# Mutating a minibinder against a haloacid dehalogenase domain protein hydrolase

The target is a haloacid dehalogenase domain protein hydrolase, or possibly one domain of it.

Target sequence: MIEISIPGYRSLILENLVLDFNGTLAFDGKLANTTGKIINELAGVLKVYILTADTFGTVALECAGIQAEVVIIDQENGGSDKAAFVEKIGASRTVAVGNGVNDVAMLSRAALGIAVLGPEGCAGQALAQADIAVKNIDEGLSLLLNPKRITATLRR

Starting binder sequence: QYDIDLAIARFNKLLETGKLSEENVEYFFSRAREWLEEDGAPDEEFARLERIKAESLERWRAIQAALQ

Predicted starting complex, target first:
Amino acid sequence: MIEISIPGYRSLILENLVLDFNGTLAFDGKLANTTGKIINELAGVLKVYILTADTFGTVALECAGIQAEVVIIDQENGGSDKAAFVEKIGASRTVAVGNGVNDVAMLSRAALGIAVLGPEGCAGQALAQADIAVKNIDEGLSLLLNPKRITATLRR
Amino acid sequence: QYDIDLAIARFNKLLETGKLSEENVEYFFSRAREWLEEDGAPDEEFARLERIKAESLERWRAIQAALQ
């Protein structure tokens, strides 16, 4: 787990990391090796989940050597399924990372929401609901390895 | 570090579904090689990966034949 003390906000005890795949973790269906290495380091202190609507197994292949659980969500109810998953595993102990309109509910429900303004862009609604916005996924994940950066950003 | 044994175990489960294309199989091993290269893995690990790839393609062909 990761404990983050944020003056003027709250203390967080994070146990779960929830990552949307397309547009957040991966671009054009590919996950960068640098991103995978950071995820594997975080898996030592957080339970990592990767959310996808892909039932064909392509995301599972891309993530095969990564210390994360690939969770299949319903494509037609993707936003509500992501939020329900965050609630199921414990929203108050979860950091969620996303970029799209379908991530708004889970970003709002998670104890810490991170919006990624990556190559595919970021929905304005997702950005508005996130606690922190980052320019790329590796920088966002690195905040969790360096939680004083989160304190500095969010403190009053 | 990339967990090659975990990756192969997960790949084998997907292989047995019969849903993987030959291109999917080639892609998996291409990506696994890239990870070994970045980790500075010894030549023995690359040789092992190539043997597993050859066995996986043979298994893939057997699965495709059985589905016809």
């Amino acid at each position: 787990m990761i404990e983050i003390s944020i003056p003027g906000y709250r203390s967080l005890i994070l146990e779960n990391l929830v990552l949307d795949f397309n547009g957040t973790l991966a671009f054009d269906g590919k996950l960068a090796n640098t991103t995978g290495k950071i995820i594997n380091e975080l898996a030592g202190v957080l339970k990592v989940y990767i959310l996808t609507a892909d039932t064909f197994g392509t995301v599972a292949l891309e993530c095969a050597g990564i210390q994360a659980e690939v969770v299949i969500i319903d494509q037609e109810n993707g936003g509500s399924d992501k939020a329900a998953f965050v609630e199921k595993i414990g929203a108050s102990r979860t950091v969620a990372v996303g970029n799209g309109v379908n991530d708004v509910a889970m970003l709002s429900r998670a104890a810490l929401g991170i919006a990624v303004l990556g190559p595919e862009g970021c929905a304005g609604q997702a950005l508005a609901q996130a606690d922190i916005a980052v320019k790329n996924i590796d920088e966002g994940l690195s905040l969790l390895l360096n939680p004083k950066r989160i304190t500095a950003t969010l403190r009053r | 570090q990339y967990d090659i044994d975990l990756a192969i175990a997960r790949f084998n489960k997907l292989l047995e579904t019969g849903k993987l294309s030959e291109e999917n199989v080639e892609y998996f091993f291409s990506r696994a090689r890239e990870w070994l290269e970045e980790d500075g893995a010894p030549d023995e690990e690359f040789a092992r990966l190539e043997r597993i790839k050859a066995e996986s393609l043979e298994r893939w062909r057997a699965i495709q034949a059985a589905l016809q």

All structures and outcomes here are computed predictions, not laboratory measurements.

## Variant 1: D3E/R31A

The starting binder is the first parent sequence, the best design so far. Its Asp3, in helix 1, hydrogen-bonds to target Gln67 and, backbone to backbone, to Gly65. Its Arg31, in helix 2, forms a salt bridge with target Glu62 and hydrogen-bonds to Asn33 and the Leu31 backbone.

The modelled interaction gets weaker, so the parent stays. Glu3 only grazes target Asn40 and Gly65, Ala31 makes no lasting contact, and binder Tyr27 no longer rests against Glu62. Losing the arginine's polar network is a likely cost, though either mutation could contribute.

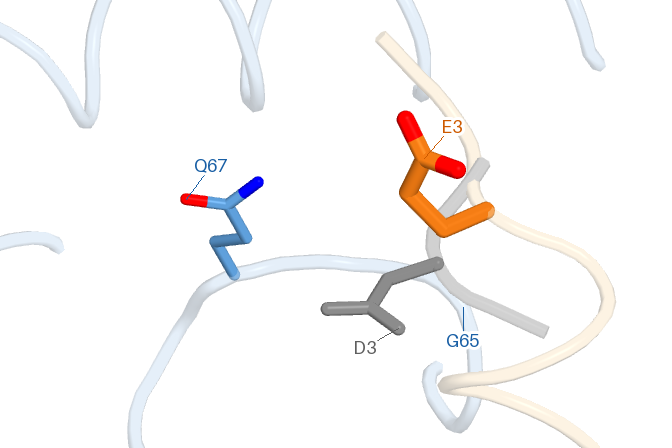
D3E near target Gly65 and Gln67, with the old side chain gray, the new one orange and target residues blue. Only one of the repeated predictions is pictured each time, with dashes for its possible hydrogen bonds; some don't hold up in repeat predictions, and the text doesn't count them.

## Variant 2: F11S/E34H

Binder Phe11 brushes target Leu61, and binder Glu34 brushes target Asn33.

This pair is expected to hurt badly, and no reliable binding arrangement emerges. Such light contacts do not explain the loss, although Phe11 may help support the binder's own fold.

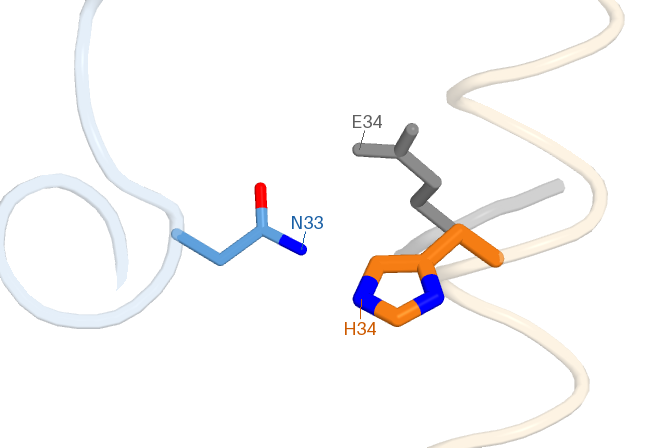
E34H beside target Asn33.

## Variant 3: L6E/W35N

Leu6, in helix 1, lies at the edge of target Ala64, Ile66 and Gln67. Trp35, in helix 2, covers target Asn33 and Gly36 and hydrogen-bonds to Asn33.

The modelled interaction becomes much weaker, leaving the binder's position uncertain. Asparagine probably cannot replace the broad tryptophan ring, but the added charge at position 6 may also matter.

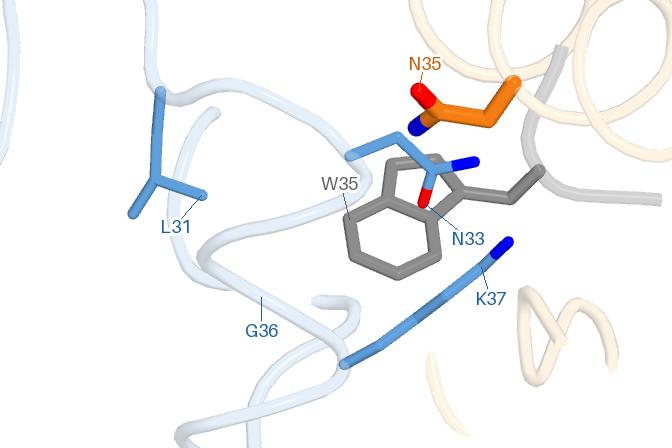
W35N with target Leu31, Asn33, Gly36 and Lys37.

## Variant 4: L20M/Y27S

Leu20, in a binder loop, just reaches target Leu61. Binder Tyr27 lies against target Lys30 and Glu62 and hydrogen-bonds to the latter.

Together the mutations are expected to hurt. Met20 settles against target Leu61 and binder Trp35 gains target Leu31, but Ser27 loses steady contact. Binder Leu14 also leaves Ala60, and Phe28 leaves Leu61. The missing aromatic ring may loosen the surrounding packing.

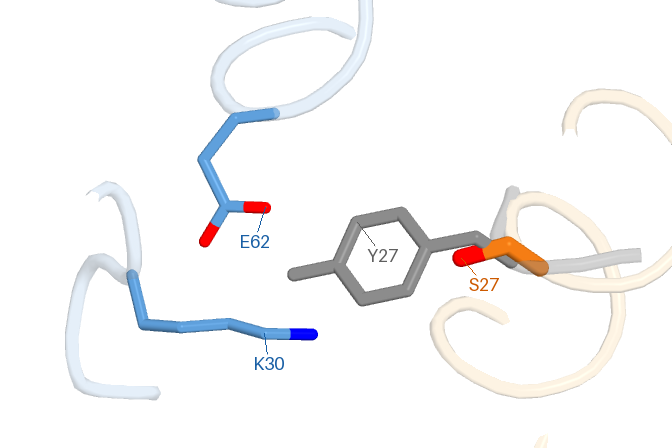
Y27S beside target Lys30 and Glu62.

## Variant 5: L6R

Binder Leu6, with its light contacts to target Ala64, Ile66 and Gln67, alone becomes arginine.

The result is a weaker modelled interaction. Arg6 rests against target Gln67, but the backbone hydrogen bond between binder Asp3 and target Gly65 disappears. In this parent, the longer side chain may disturb the start of helix 1.

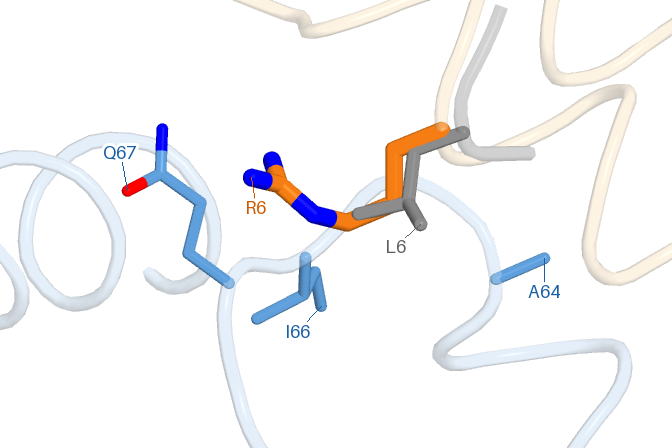
L6R with target Ala64, Ile66 and Gln67.

## Variant 6: F28R

Phe28, in binder helix 2, sits against Leu61 on a target helix.

Arginine here is expected to hurt severely, and the complex cannot be placed with confidence. A flexible, charged side chain is probably a poor partner for the nonpolar leucine.

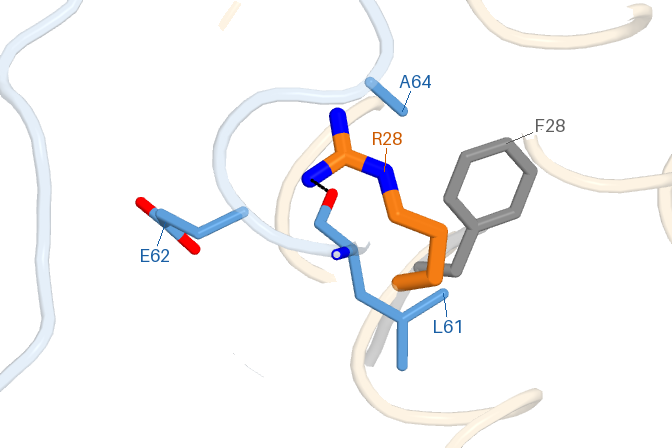
F28R near target Leu61, Glu62 and Ala64.

## Variant 7: L6W/A7F

Both binder residues face a target loop: Leu6 skims Ala64, Ile66 and Gln67, while Ala7 fits against Ala64.

With both enlarged, the modelled interaction gets far weaker and has no dependable geometry. The rings may hold helix 1 away from the loop.

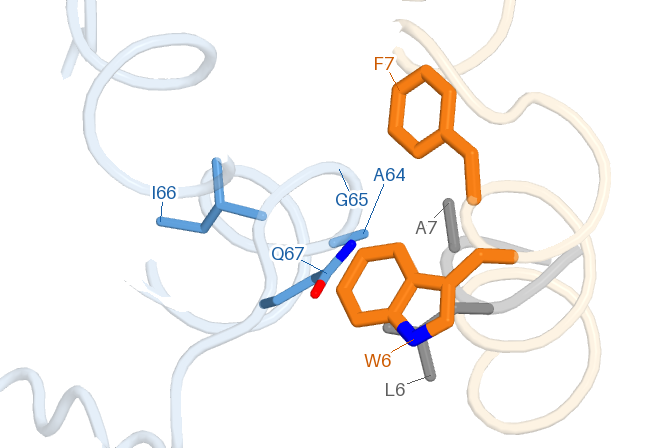
L6W/A7F beside target Ala64, Gly65, Ile66 and Gln67.

## Variant 8: R31Q/E38R

Binder Arg31 bonds to target Leu31, Asn33 and Glu62. Binder Glu38 rests on and hydrogen-bonds to target Asn33, and forms a salt bridge with Lys37.

These changes are expected to hurt greatly, and no convincing complex forms. Both remove a complementary charge, and Arg38 could also repel target Lys37.

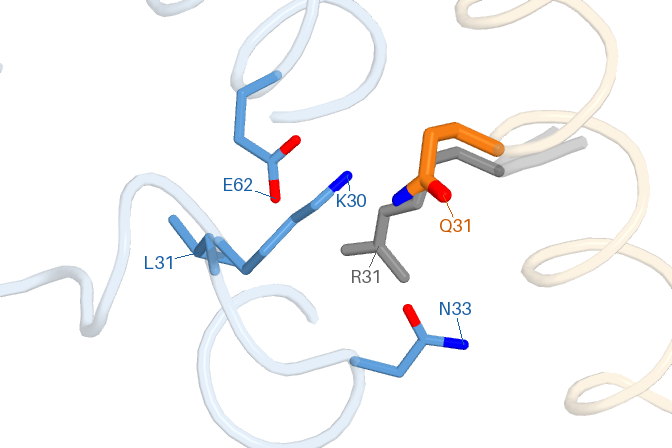
R31Q among target Lys30, Leu31, Asn33 and Glu62.

## Variant 9: A7Q

Binder Ala7, whose methyl group meets target Ala64, now changes on its own.

Glutamine makes the modelled interaction much weaker, with no settled placement. Like the variant containing A7F, this suggests little room for a large side chain.

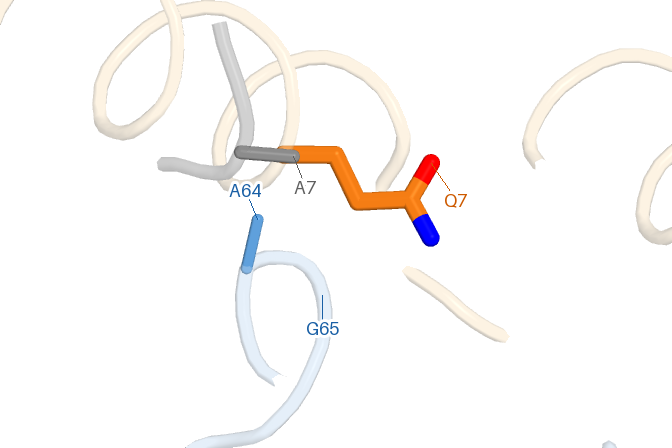
A7Q beside target Ala64 and Gly65.

## Variant 10: D3M

Methionine replaces binder Asp3, which hydrogen-bonds to target Gln67 and the Gly65 backbone.

The modelled interaction gets stronger, and this variant becomes the parent sequence. Met3 only skims target Asn33, Asn40 and Gly65, but the binder shifts. Its Tyr27 gains contact with target Thr58 and Leu61, and its Arg31 approaches the similarly charged Lys30. Binder Gln1, Tyr2 and Arg10 lose their links to target Asn40, Gly65 and Ala68, respectively. The benefit may come from reseating helix 2 more than from methionine's own contacts.

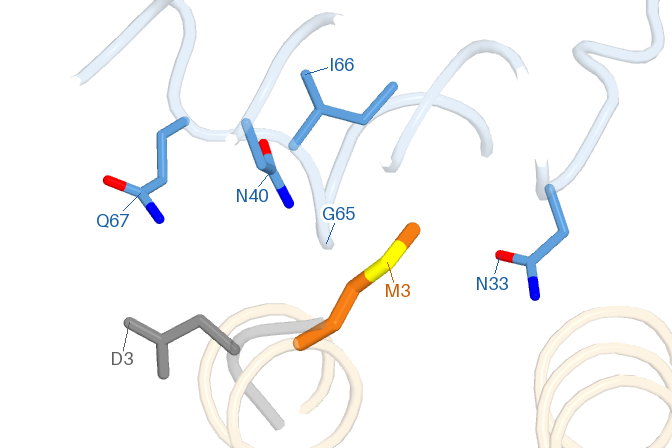
D3M with target Asn33, Asn40, Gly65 and Gln67.

## Variant 11: L14A/E38D

In the new parent, Leu14 contacts target Leu61, and Glu38 contacts target Asn33.

Shortening both is expected to hurt. Asp38 still reaches Asn33, whereas Ala14 has no steady partner. Reduced nonpolar cover for target Leu61 is the likelier cause, though neither mutation is tested alone.

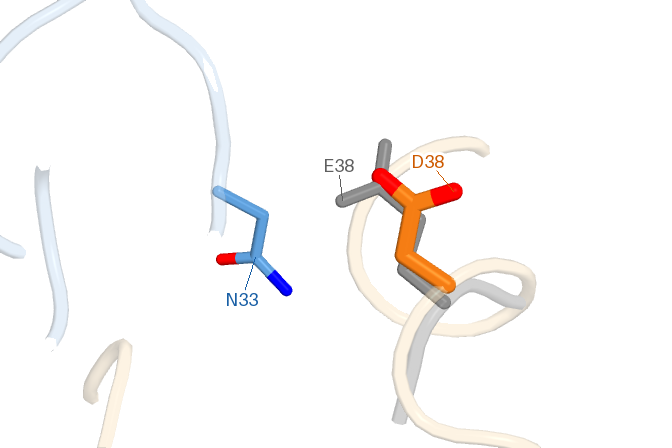
E38D beside target Asn33.

## Variant 12: F28Y/R31Q

Binder Phe28 lies against target Leu61. Binder Arg31 now runs alongside target Lys30 while keeping its hydrogen bond to the Leu31 backbone and its salt bridge to Glu62.

A far weaker modelled interaction follows, without a trustworthy arrangement. Glutamine cannot form the salt bridge, and tyrosine's hydroxyl may be hard to accommodate.

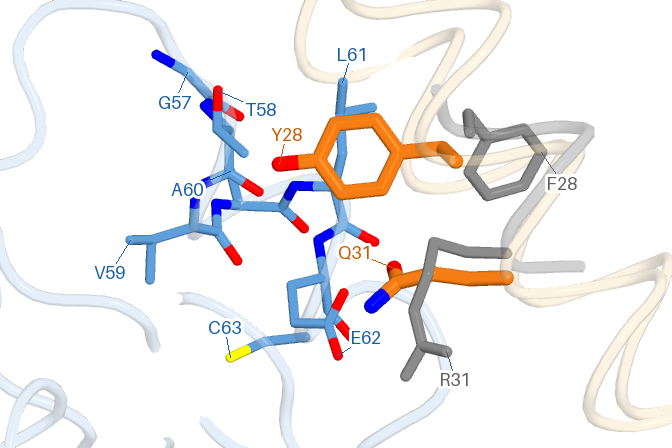
F28Y/R31Q laid onto the earlier design's pose, near target residues Gly57 through Cys63.

## Variant 13: F28W/R31V

The same binder residues change: Phe28, next to target Leu61, and Arg31, which bonds to target Leu31 and Glu62.

This combination is expected to hurt heavily, and the binder finds no clear position. Valine offers no polar side-chain bonds, and tryptophan may be too bulky. Their separate effects are unknown.

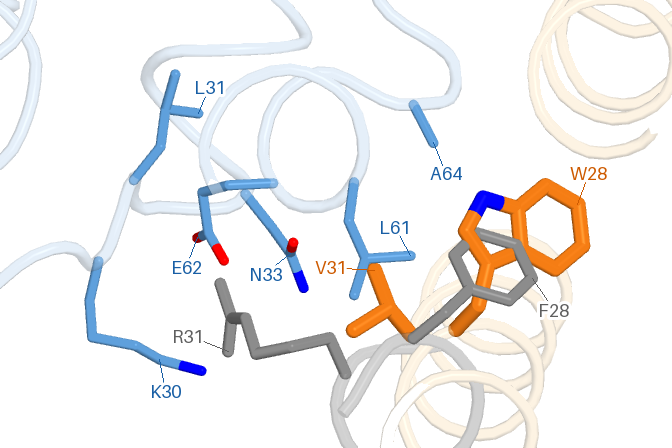
F28W/R31V with target Lys30, Leu31, Leu61 and Glu62.

## Variant 14: L6Q/F28V

Binder Leu6 now rests on target Gly65, and Phe28 on target Leu61.

The modelled interaction weakens sharply, and the docking is uncertain. Valine is nonpolar but may fill too little of the ring's space. Gln6 could add to the loss.

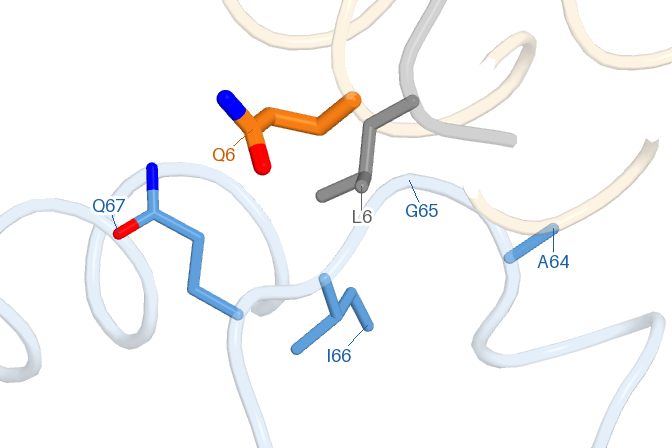
L6Q beside target Ala64, Gly65, Ile66 and Gln67.

## Variant 15: M3H/F28V

Binder Met3 lightly touches target Asn33, Asn40 and Gly65, while Phe28 meets Leu61.

The pair is expected to hurt considerably. His3 grazes target Asn40 and Gly65, and Val28 still contacts Leu61. Binder Arg10 gains hydrogen bonds to the backbone of target Cys63 and Ala68, and binder Leu20 reaches Leu61. However, binder Tyr27 loses Thr58 and Leu61, and Arg31 moves away from Lys30. This partly reverses the rearrangement seen with D3M, which may account for some of the loss.

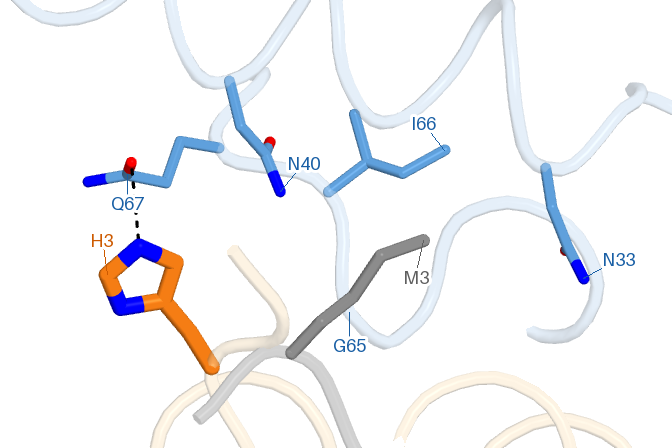
M3H with target Asn33, Asn40, Gly65 and Gln67.

## Variant 16: D39N

Asp39, in binder helix 2, hydrogen-bonds to target Asn33 and forms a salt bridge with Lys37.

Its neutral counterpart gives a much weaker modelled interaction. The binder docks differently, and Asn39 makes no stable contact. Since the two side chains are similar in size, the negative charge probably helps hold the binder in place.

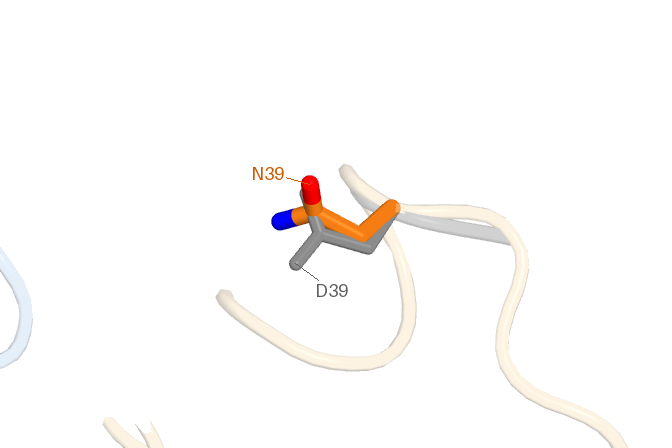
D39N with the old binder laid onto the new pose, where no target residue is close enough to be drawn.

## Variant 17: L6R/N24H

Binder Leu6 contacts target Gly65, and Asn24, in helix 2, contacts target Leu61.

These mutations are expected to help, and both pass into the parent sequence. Arg6 spans target Gly65 and Gln67. His24 keeps Leu61 and hydrogen-bonds to the backbone of target Phe56. Binder Trp35 gains contact with Glu62, while Arg10 loses its hydrogen bond to Ala64.

L6R alone was expected to hurt the starting binder. Either His24 outweighs that cost, or arginine fits better once D3M has removed the backbone bond it previously disrupted.

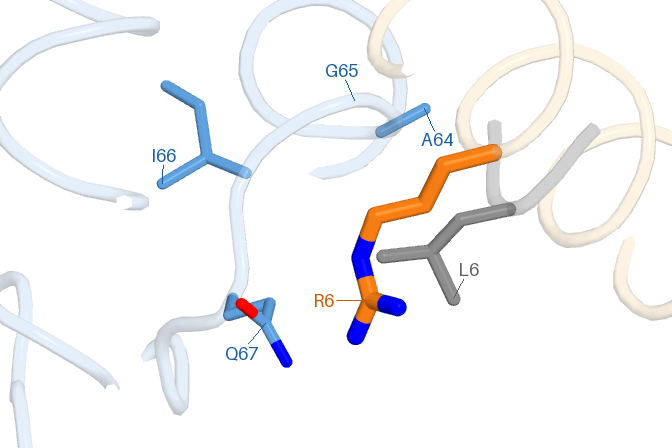
L6R beside target Ala64, Gly65, Ile66 and Gln67.

## Variant 18: Y2R/R10N

Tyr2, in the binder's opening loop, scarcely meets target Gln67. Arg10, in helix 1, rests against target Ala64.

The modelled interaction grows stronger, and both mutations are kept. Arg2 has no steady contact, while Asn10 stays against Ala64 and restores a hydrogen bond to its backbone. The shorter amide may suit this close approach, although an indirect contribution from Arg2 cannot be excluded.

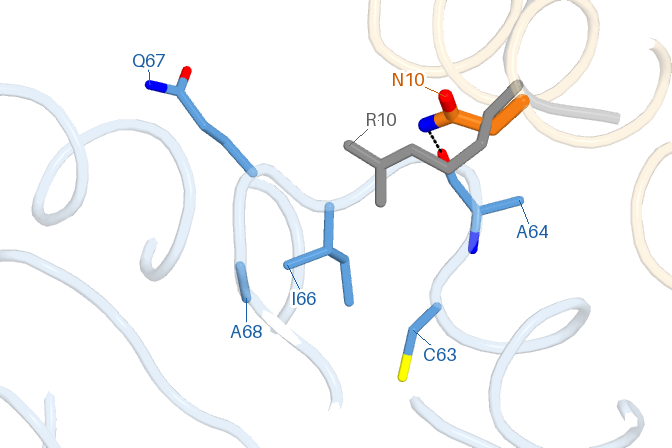
R10N with target Cys63, Ala64, Ile66, Gln67 and Ala68.

## The resulting design

The best design carries Y2R/D3M/L6R/R10N/N24H. Its modelled interaction is far stronger than that of the starting binder, and its interface is predicted with confidence.

Final binder sequence: QRMIDRAIANFNKLLETGKLSEEHVEYFFSRAREWLEEDGAPDEEFARLERIKAESLERWRAIQAALQ

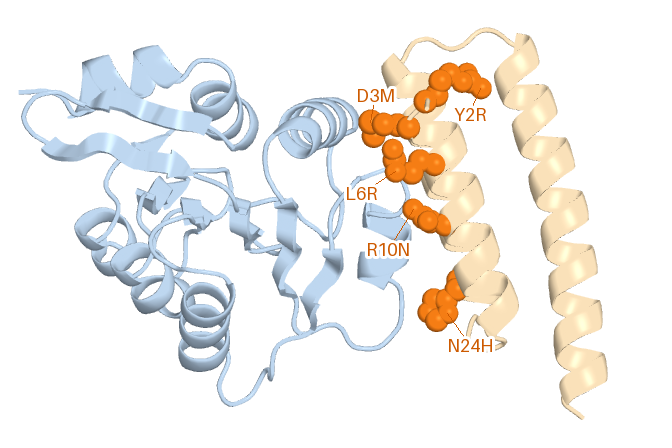
The final complex, with the target pale blue, the binder pale orange and side chains that differ from the start as orange spheres.

## What the predictions favor

Around target Leu61, the predictions favor a largely nonpolar cluster of binder Leu14, His24, Tyr27 and Phe28. In the final model, His24 also lies against target Phe56, and Tyr27 touches Thr58 and hydrogen-bonds to Glu62. Every variant that replaces Phe28 fares much worse, although only arginine is tested alone.

Along helix 2, they favor complementary charges: binder Arg31 with target Glu62, Glu34 with Lys30, and Asp39 with Lys37. Binder Trp35 and Glu38 cover target Asn33. The charge on Asp39 has the most direct support.

Along helix 1, they favor a small residue at position 7 against target Ala64, with Asn10 bonding to the backbone there. Methionine is preferred to aspartate at position 3 and ends up against target Gly36 and Lys37. Arg6 hydrogen-bonds to target Gln67, but its value may depend on the accompanying mutations.

The changes to avoid, by these predictions, are enlarging binder Ala7, replacing Phe28 and neutralizing Asp39. Paired mutations also argue against shrinking Leu14, Tyr27 or Trp35 and against removing Arg31.